The target here is a PilT protein domain protein from Bacteria, and the sequence below may be one domain of a longer protein. The binder is an 88-residue miniprotein.

Target sequence: MQFPVLEFDREDARHAGDIRAALATLGTPIGPYGALIGGQARARNLTLVTRNVREFERIKNLAVETW

Starting design: GIDIEKADLALVYEREGDKLTLVLIFGNIKLPDSVADRIYRALKKKLDDPNVNIFIAQFAEEEVELTEEDIQEIIDLFAKLAKKIISQ

Co-folded model of the target and the binder:
Amino acid sequence: MQFPVLEFDREDARHAGDIRAALATLGTPIGPYGALIGGQARARNLTLVTRNVREFERIKNLAVETW
Amino acid sequence: GIDIEKADLALVYEREGDKLTLVLIFGNIKLPDSVADRIYRALKKKLDDPNVNIFIAQFAEEEVELTEEDIQEIIDLFAKLAKKIISQ
């Protein structure tokens, strides 16, 4: 079995932590998976396509699209 | 089967020149490796484009059992999203 995995690295974690802290400070905390997903996408300058726009649009400097 | 709406399925992408990186995101479900491999290979075959690189990222800890219908639904969703992005 072989498929490429996008590893979650230290920089991804730094962004996820910053996102979680920033939104918690605003009183609108993000869920744990949302912080990880958003953190990795932002850290790597990737555009996130999601049906959960309300959750992810609150993340500063993350490009978000919907389907 | 699973509730796809609650699975936090997402896609992230980046375009760099001729190359497109796609990452299939499984937020709150974890696929058995054989299922993830099957989804990856099916998508790679459907897209048939050497300039498209496909990765998987999974964040959940507990594996879920998927029906054949679930697996095909996931493949069809990501294929549709990927083709839309490729055509942009």
């Amino acid at each position: 079995m072989q498929f490429p995995v996008l590893e979650f690295d230290r920089e991804d974690a730094r962004h996820a932590g910053d996102i979680r802290a920033a939104l918690a400070t605003l009183g609108t905390p993000i869920g744990p998976y949302g912080a990880l997903i958003g953190g990795q996408a932002r850290a790597r300058n990737l555009t996130l396509v999601t049906r959960n726009v309300r959750e992810f649009e609150r993340i500063k400097n993350l490009a978000v699209e919907t389907w | 089967g699973i509730d796809i709406e609650k699975a936090d399925l997402a896609l992230v992408y980046e375009r760099e020149g001729d190359k497109l990186t796609l990452v299939l995101i499984f937020g709150n479900i974890k696929l058995p490796d054989s299922v993830a491999d099957r989804i990856y290979r099916a998508l790679k075959k459907k897209l048939d484009d050497p300039n498209v690189n496909i990765f998987i990222a999974q964040f959940a800890e507990e594996e879920v059992e998927l029906t054949e219908e679930d697996i095909q639904e996931i493949i069809d969703l990501f294929a549709k999203l990927a083709k839309k992005i490729i055509s942009q």

The starting design lies against the target along several surfaces at once. Its first strand runs beside the target strand containing Thr47 and Val49, with backbone hydrogen bonds from Leu11 and Tyr13. Its third strand pairs with the target's N-terminal segment, where the backbone of Ile56 bonds to Pro4 and Leu6. The binder's first helix covers Phe3 and its neighbors, its second helix rests on Trp67, and Phe59, in a loop, sits among Phe8, Tyr33, Leu36 and Ile37 of the target.

The structures and the binding effects described here are all computed; none has been measured in a laboratory. Each step changes one or two residues of the reference, the best design so far, and asks what follows. Try to answer before reading on.

## Step 1: D37N and Y40F

Both substitutions fall on the binder's first helix. In the reference, Asp37 rests against the target's Met1 and Phe3, and its side chain hydrogen-bonds to the backbone of Gln2. Tyr40 lies on Phe3 and Pro4. Does the pair D37N and Y40F weaken the interaction between the binder and the target?

No, the predicted interaction is essentially unaffected, and the reference remains the starting design. Asn37 keeps only slight contact with Gln2 and Phe3, while Phe40 still covers Phe3 and Pro4. Perhaps the aromatic ring at 40 matters more than its hydroxyl, which would fit a surface as greasy as this one.

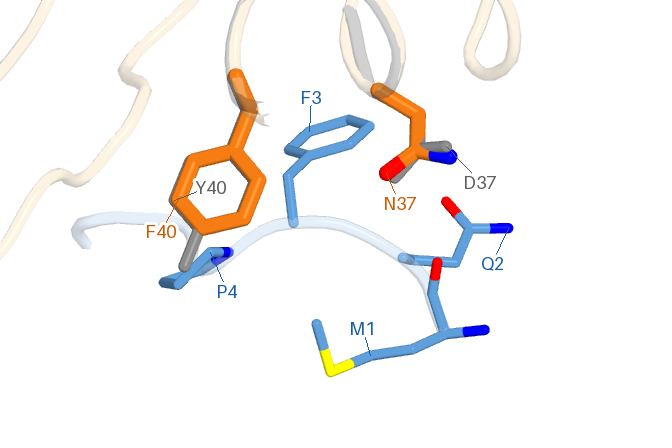
Close-up of D37N and Y40F beside the target's Met1, Gln2, Phe3 and Pro4, with the old side chains in gray, the new ones in orange and the target's residues in blue. Each close-up shows one of several predicted models, with close polar atoms joined by dashes; a bond that most other predictions lack is treated as absent in the text.

## Step 2: D8E and E14N

Asp8 sits in a binder loop and has no steady contact with the target. Glu14, on the first strand, lies against the target's Leu46. True or false: D8E and E14N together strengthen binding to the target.

True, binding is predicted to improve. Both substitutions are carried forward, so the reference now has Glu8 and Asn14. Glu8 reaches the target's Tyr33, while Asn14 has only light contact with Asn45 and Leu46. The longer side chain at 8 may help by gaining that contact, and losing a charge beside Leu46 may help too. The two changes arrive together, so neither can be given the credit.

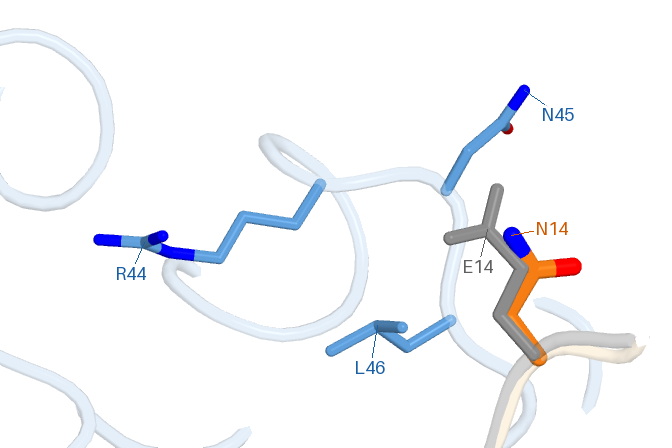
Close-up of E14N with the target's Arg44, Asn45 and Leu46.

## Step 3: L11W and S34F

Leu11 is on the binder's first strand, where its backbone hydrogen-bonds to the target's Val49. Ser34, on the first helix, touches Met1. After L11W and S34F, how well does this binder bind?

Probably much less well than before, so the reference is unchanged. Trp11 keeps the backbone bond and adds side-chain contact with Val49, but Phe34 has no steady contact with the target, and Glu8 loses its hold on Tyr33. Two small or medium side chains have become bulky aromatic ones, and the likely problem is fitting them in. Which of the two does the harm is not clear.

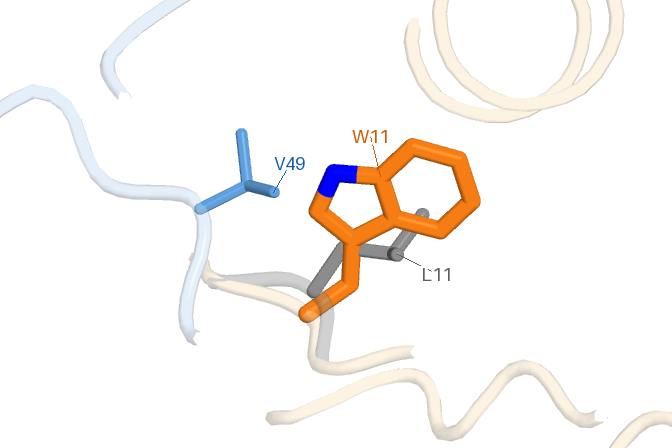
Close-up of L11W with the target's Val49.

## Step 4: V12W and D33Y

Val12, on the first strand, nestles against the target's Leu46, Thr47 and Leu48. Asp33, on the first helix, lies against Phe3. Predict the consequence of V12W and D33Y for target engagement.

Probably much weaker engagement, and the reference stays as it was. The contact list gives no warning. Trp12 spreads over Leu6, Ile37, Gln40, Ala41, Leu46 and Leu48, and Tyr33 of the binder keeps Phe3 while its side chain bonds to the backbone of Gln2. A possible reason is that tryptophan is too large for the space valine filled, but D33Y could share the blame.

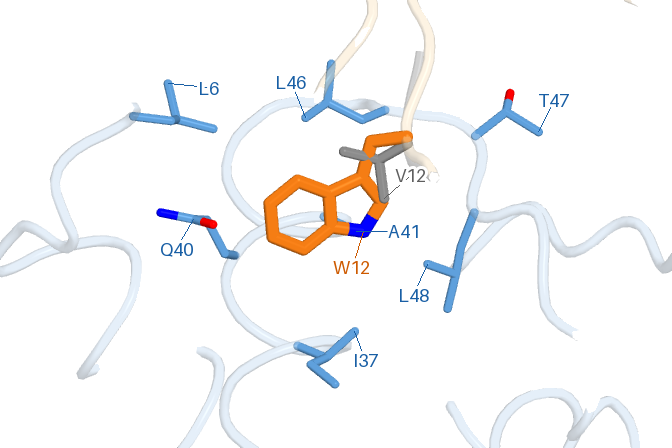
Close-up of V12W with the target's Leu6, Ile37, Gln40, Ala41, Leu46, Thr47 and Leu48.

## Step 5: F59W

Phe59 of the binder sits in a loop, surrounded by the target's Phe8, Tyr33, Leu36 and Ile37. Evaluate the effect of F59W on the affinity of the binder for the target.

Predicted affinity decreases sharply, and the reference keeps Phe59. Trp59 still meets Phe8, Leu36 and Ile37 but no longer Tyr33. Tryptophan is aromatic and greasy too, so the likelier difficulty is its greater size.

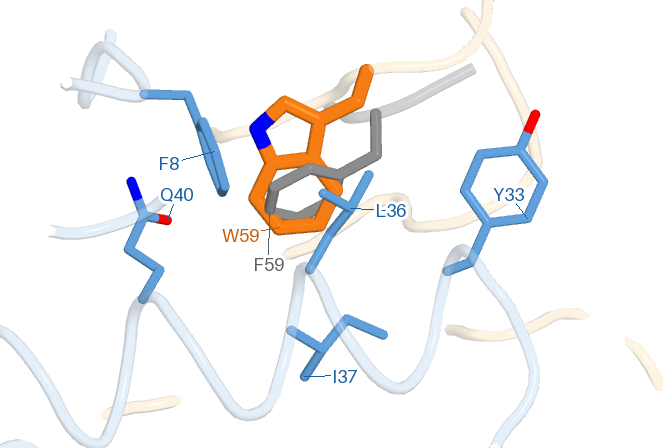
Close-up of F59W with the target's Phe8, Tyr33, Leu36, Ile37 and Gln40.

## Step 6: F59P

The same loop position changes again, this time to a much smaller residue. Phe59 in the reference still touches Phe8, Tyr33, Leu36 and Ile37. Does F59P weaken the interaction between the binder and the target?

Yes, the interaction is predicted to weaken greatly, and the reference is kept. Pro59 touches only Leu36, and Glu8 also loses Tyr33. Proline has no aromatic ring and far less surface, which probably leaves this greasy area poorly filled. Taken with the previous step, phenylalanine seems close to the size that suits this spot.

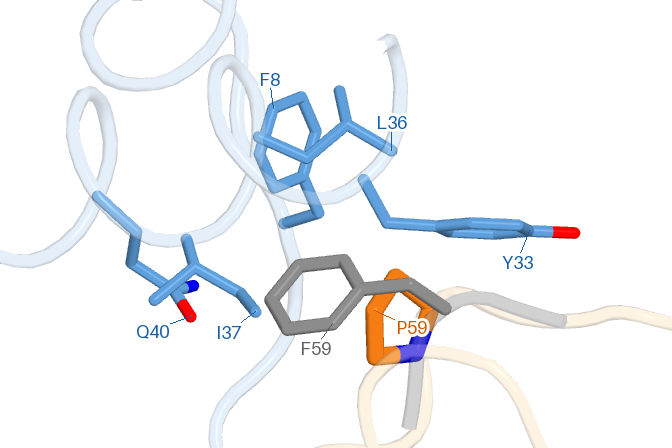
Close-up of F59P with the target's Phe8, Tyr33, Leu36, Ile37 and Gln40.

## Step 7: A36W and I56R

Ala36, on the first helix, and Ile56, on the third strand, both lie against the target's Phe3. The backbone of Ile56 also bonds to Pro4 and Leu6. True or false: A36W and I56R together strengthen binding to the target.

False; binding is predicted to get much weaker, and neither substitution is kept. Yet contacts are gained. Arg56 keeps the backbone bonds, touches Phe3 and Val5, and makes a side-chain bond to the backbone of Phe3. Trp36 still meets Phe3. Elsewhere, Ile4 gains Trp67, Leu24 gains Phe3, and Glu8 trades Tyr33 for a hydrogen bond to Asn52. Placing a charge, a large ring or both beside Phe3 may cost more than these contacts return; the step cannot say which matters more.

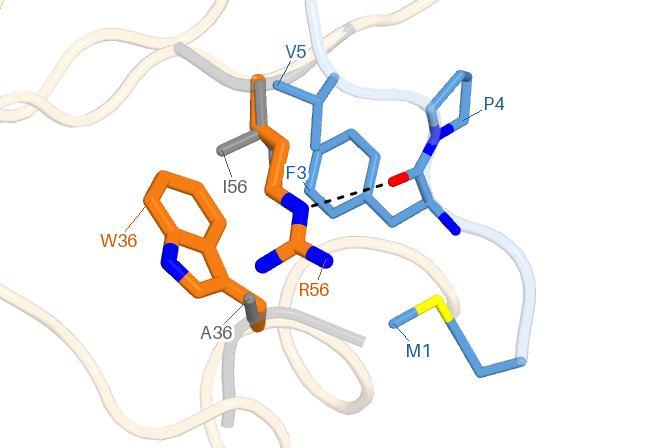
Close-up of A36W and I56R with the target's Met1, Phe3, Pro4 and Val5.

## Step 8: V12K and A57P

Val12 is still lodged against Leu46, Thr47 and Leu48. Ala57, on the third strand, only grazes the target's Leu6 and Gln40. After V12K and A57P, how well does this binder bind?

Probably less well than before, so the reference does not move. Lys12 forms side-chain hydrogen bonds to Gln40 and to the backbone of Ile37, and it lies along Ile37, Ala41, Leu46 and Leu48. Pro57 has slight contact with Leu6. Nearby, Gln58 gains Val5 and a backbone bond to Leu6, and Ala10 gains Thr50, while Glu8 and Phe59 both lose Tyr33. A charged lysine among greasy residues is one plausible cost. Proline, which lacks a backbone N–H, is another in a strand.

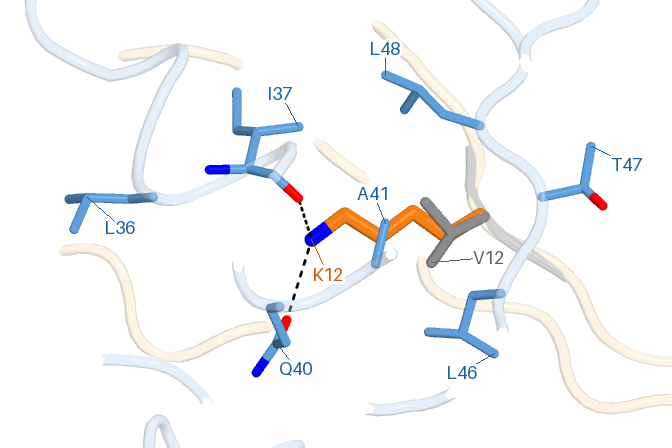
Close-up of V12K with the target's Leu36, Ile37, Gln40, Ala41, Leu46, Thr47 and Leu48.

## Step 9: E5P and R41K

Glu5, in a loop near the start of the binder, forms a salt bridge with the target's Arg51. Arg41, on the first helix, has a glancing contact with Gln2. Predict the consequence of E5P and R41K for target engagement.

Probably no change in engagement, and the reference stands. Pro5 has only a trace of contact with Arg51, and the salt bridge is gone. Lys41 meets Gln2 as lightly as arginine did, and it keeps the positive charge. The salt bridge may add little here, perhaps because water can satisfy exposed charges about as well.

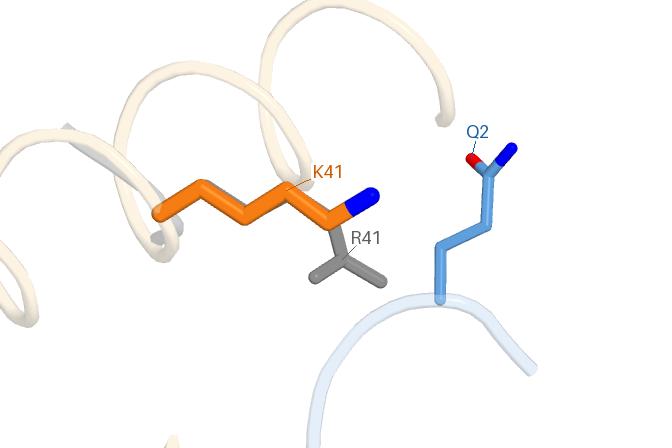
Close-up of R41K with the target's Gln2.

## Step 10: D37E

Position 37 returns, now on its own. Asp37 touches Met1, and its side chain bonds to the backbone of Gln2. Evaluate the effect of D37E on the affinity of the binder for the target.

There is no discernible effect on predicted affinity, and Asp37 stays in the reference. Glu37 rests against Gln2 and Phe3 instead, without the hydrogen bond. The negative charge is kept on a longer side chain, and one set of modest contacts seems to replace another.

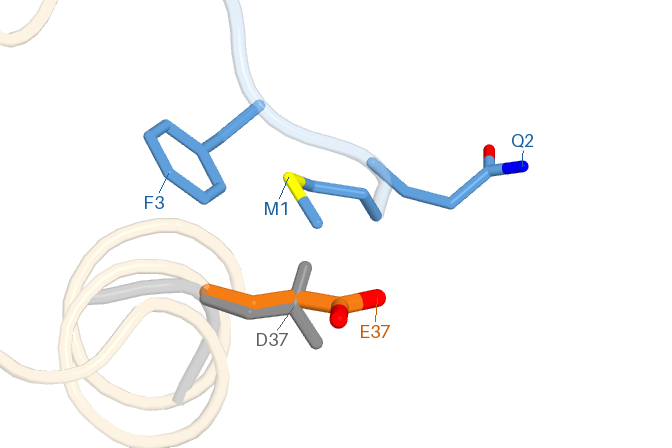
Close-up of D37E with the target's Met1, Gln2 and Phe3.

## Step 11: A57L

Ala57, on the third strand, has only light contact with the target's Leu6 and Gln40. Does A57L weaken the interaction between the binder and the target?

Yes, it is predicted to weaken the interaction greatly, and alanine is retained. Leu57 has the same light contacts as alanine, though Glu8 loses Tyr33. The contacts do not account for so large a drop. Leucine is bulkier than alanine, so crowding is a reasonable guess, but only a guess.

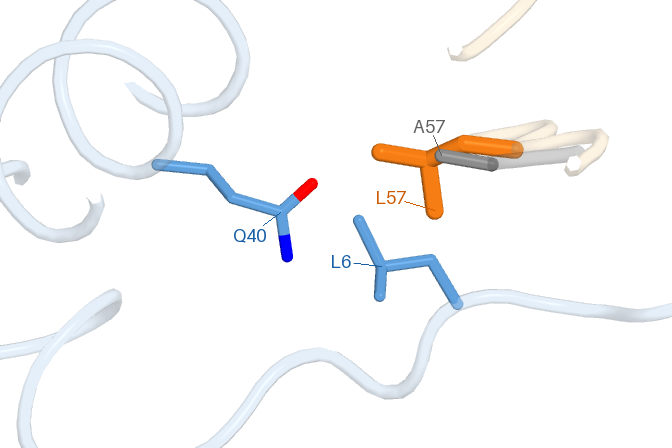
Close-up of A57L with the target's Leu6 and Gln40.

## Step 12: L11I and G27D

Leu11 holds Val49 through its backbone. Gly27, in a loop, lightly touches the target's Tyr33 and Ile37. True or false: L11I and G27D together strengthen binding to the target.

False; binding is predicted to become much weaker, and the reference remains in place. Ile11 keeps the backbone bond, and Asp27 now sits against Ile37. Ala10 gains Thr50, but Glu8 and Asn28 both lose Tyr33. A charged aspartate against greasy Ile37 is a likely source of trouble, though L11I is not cleared by this step.

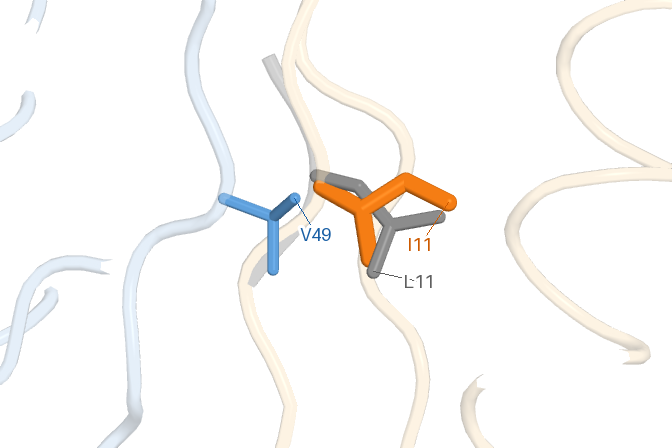
Close-up of L11I with the target's Val49.

## Step 13: Y40T and L77F

Tyr40 of the first helix covers the target's Phe3 and Pro4, and Leu77 of the second helix rests on Trp67. After Y40T and L77F, how well does this binder bind?

Probably much less well than before, so both original residues stay. Thr40 has no steady contact with the target, while Phe77 still meets Trp67. Threonine is small and has no ring, so the loss of cover over Phe3 and Pro4 is the likelier cause, but L77F is never tested alone.

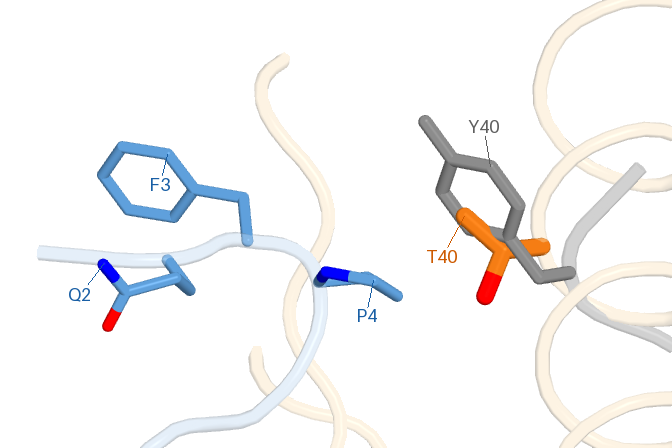
Close-up of Y40T with the target's Gln2, Phe3 and Pro4.

## Step 14: E5D

The salt bridge between Glu5 and the target's Arg51 is in question again, this time with the charge kept and the side chain shortened. Predict the consequence of E5D for target engagement.

Probably no change in engagement, and the reference retains Glu5. Asp5 has only faint contact with Arg51, and Glu8 loses Tyr33. The shorter side chain probably gives up the salt bridge, and as with proline at this position, its loss makes no clear difference.

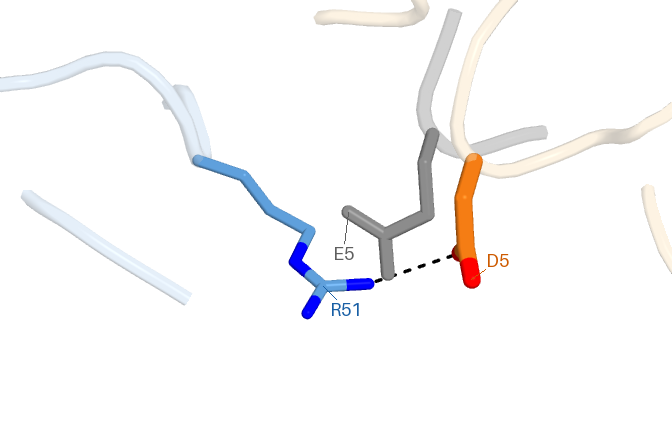
Close-up of E5D with the target's Arg51.

## Step 15: I56F

Ile56, on the third strand, touches Phe3 with its side chain and bonds to Pro4 and Leu6 through its backbone. Evaluate the effect of I56F on the affinity of the binder for the target.

There is no discernible effect on predicted affinity, so isoleucine stays. Phe56 keeps every one of those contacts, and Leu11 gains Val49. One greasy side chain replaces another, which probably suits Phe3 about equally well.

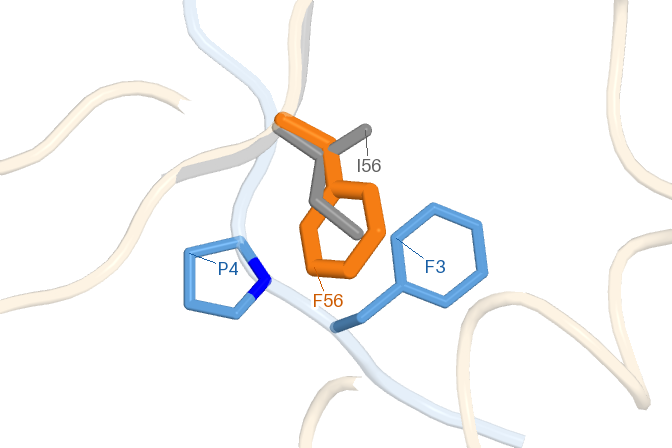
Close-up of I56F with the target's Phe3 and Pro4.

## Step 16: I25M

Ile25, on the second strand, rests against the target's Ile37. Does I25M weaken the interaction between the binder and the target?

No, the interaction is predicted to tighten. The substitution is carried forward, and the reference now has Glu8, Asn14 and Met25. Met25 keeps Ile37 and also reaches Gln40. Methionine is greasy like isoleucine but longer and more flexible, which may let it cover more of the target. As the only change in this step, it earns the predicted gain itself.

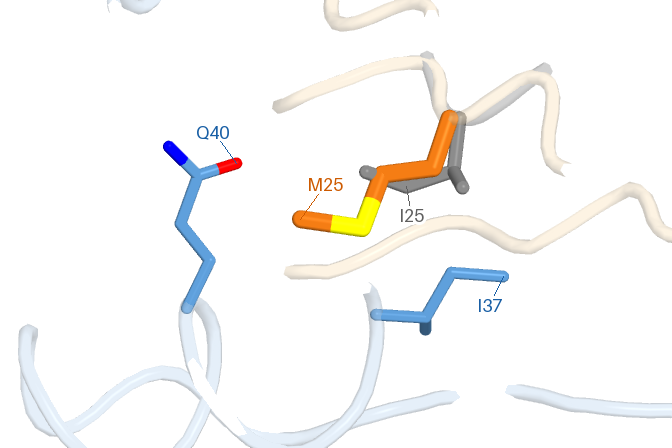
Close-up of I25M with the target's Ile37 and Gln40.

## Step 17: S34K

Ser34, on the first helix, touches the target's Met1. True or false: S34K strengthens binding to the target.

False; predicted binding is essentially unchanged, and serine remains. Lys34 also touches Met1. The longer, charged side chain seems to be tolerated here, perhaps because it can keep its charge in water.

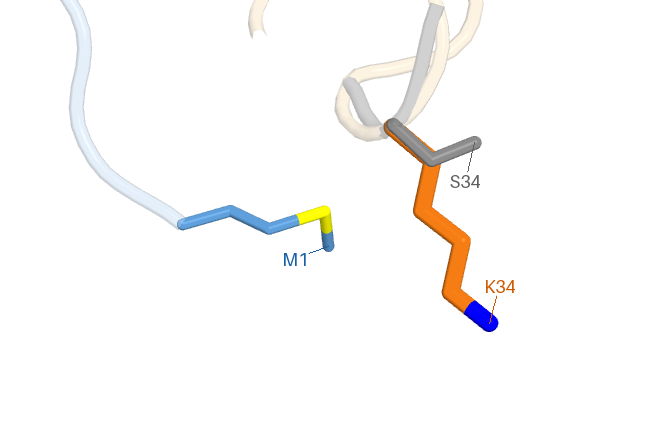
Close-up of S34K with the target's Met1.

## Step 18: N14Q and S34K

S34K appears again, now alongside a change on the first strand. Asn14 has light contact with the target's Asn45 and Leu46, and Ser34 touches Met1. After N14Q and S34K, how well does this binder bind?

Probably about as well as before, so the reference is not replaced. Gln14 settles against Leu46, and its side chain bonds to the backbone of Asn45. Lys34 now has no steady contact, and Asp37 loses both Met1 and its bond to Gln2. Gains on the strand may be offset by losses on the helix.

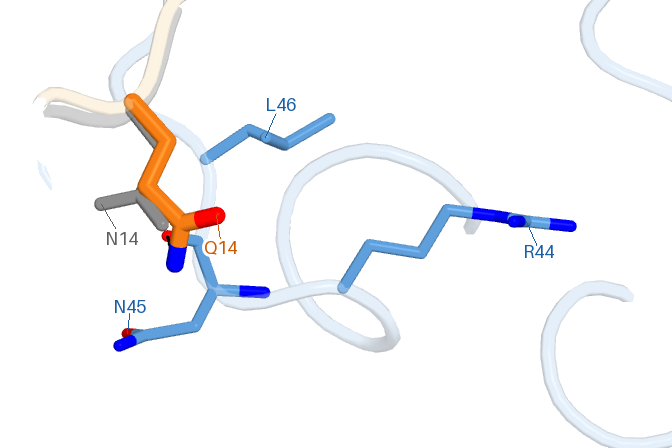
Close-up of N14Q with the target's Arg44, Asn45 and Leu46.

## The final design

The best design overall is the reference after step 16, with D8E, E14N and I25M. It is predicted to bind better than the starting design.

Final design: GIDIEKAELALVYNREGDKLTLVLMFGNIKLPDSVADRIYRALKKKLDDPNVNIFIAQFAEEEVELTEEDIQEIIDLFAKLAKKIISQ

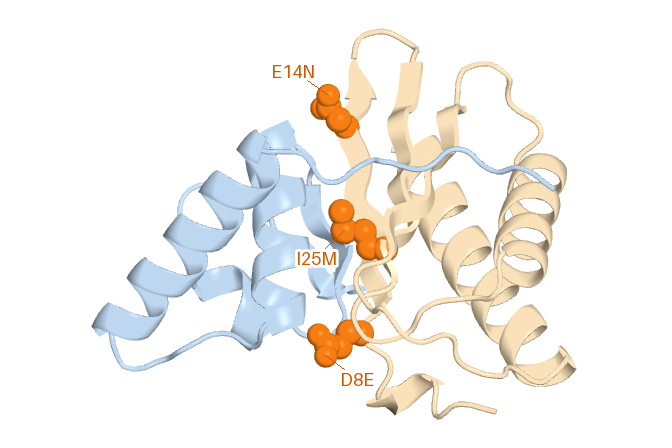
The whole final complex, with the target in pale blue, the binder in pale orange and the side chains that differ from the start shown as orange spheres.

## What this target wants from a binder

The predictions favor a greasy, closely fitted interface. At 59, phenylalanine does best among Phe8, Tyr33, Leu36 and Ile37: both tryptophan and proline cost a great deal. At 40, an aromatic ring over Phe3 and Pro4 looks valuable, since phenylalanine is tolerated and threonine is not, though each came with a partner. At 56, isoleucine and phenylalanine serve equally well, while arginine appears only in a much weaker pair. At 25, a long, flexible methionine is preferred to isoleucine.

Small residues deserve respect. Leucine at 57 is costly by itself, so alanine is the safer choice. Valine at 12 is best left alone, as tryptophan and lysine both appear in weaker designs, though never on their own. The same caution covers Leu11, Gly27 and Ala36.

Polar positions at the edge are more forgiving. The salt bridge from 5 to Arg51 can go without a clear penalty, and 37 accepts asparagine or glutamate. Position 34 accepts lysine, but phenylalanine there belongs to a much weaker pair. Glutamate at 8 and asparagine at 14 are favored together, with their separate shares unknown.

Above all, avoid oversized side chains in tight places and charges against greasy residues, and do not judge a substitution by its contacts alone: several that gain contacts are still predicted to bind worse.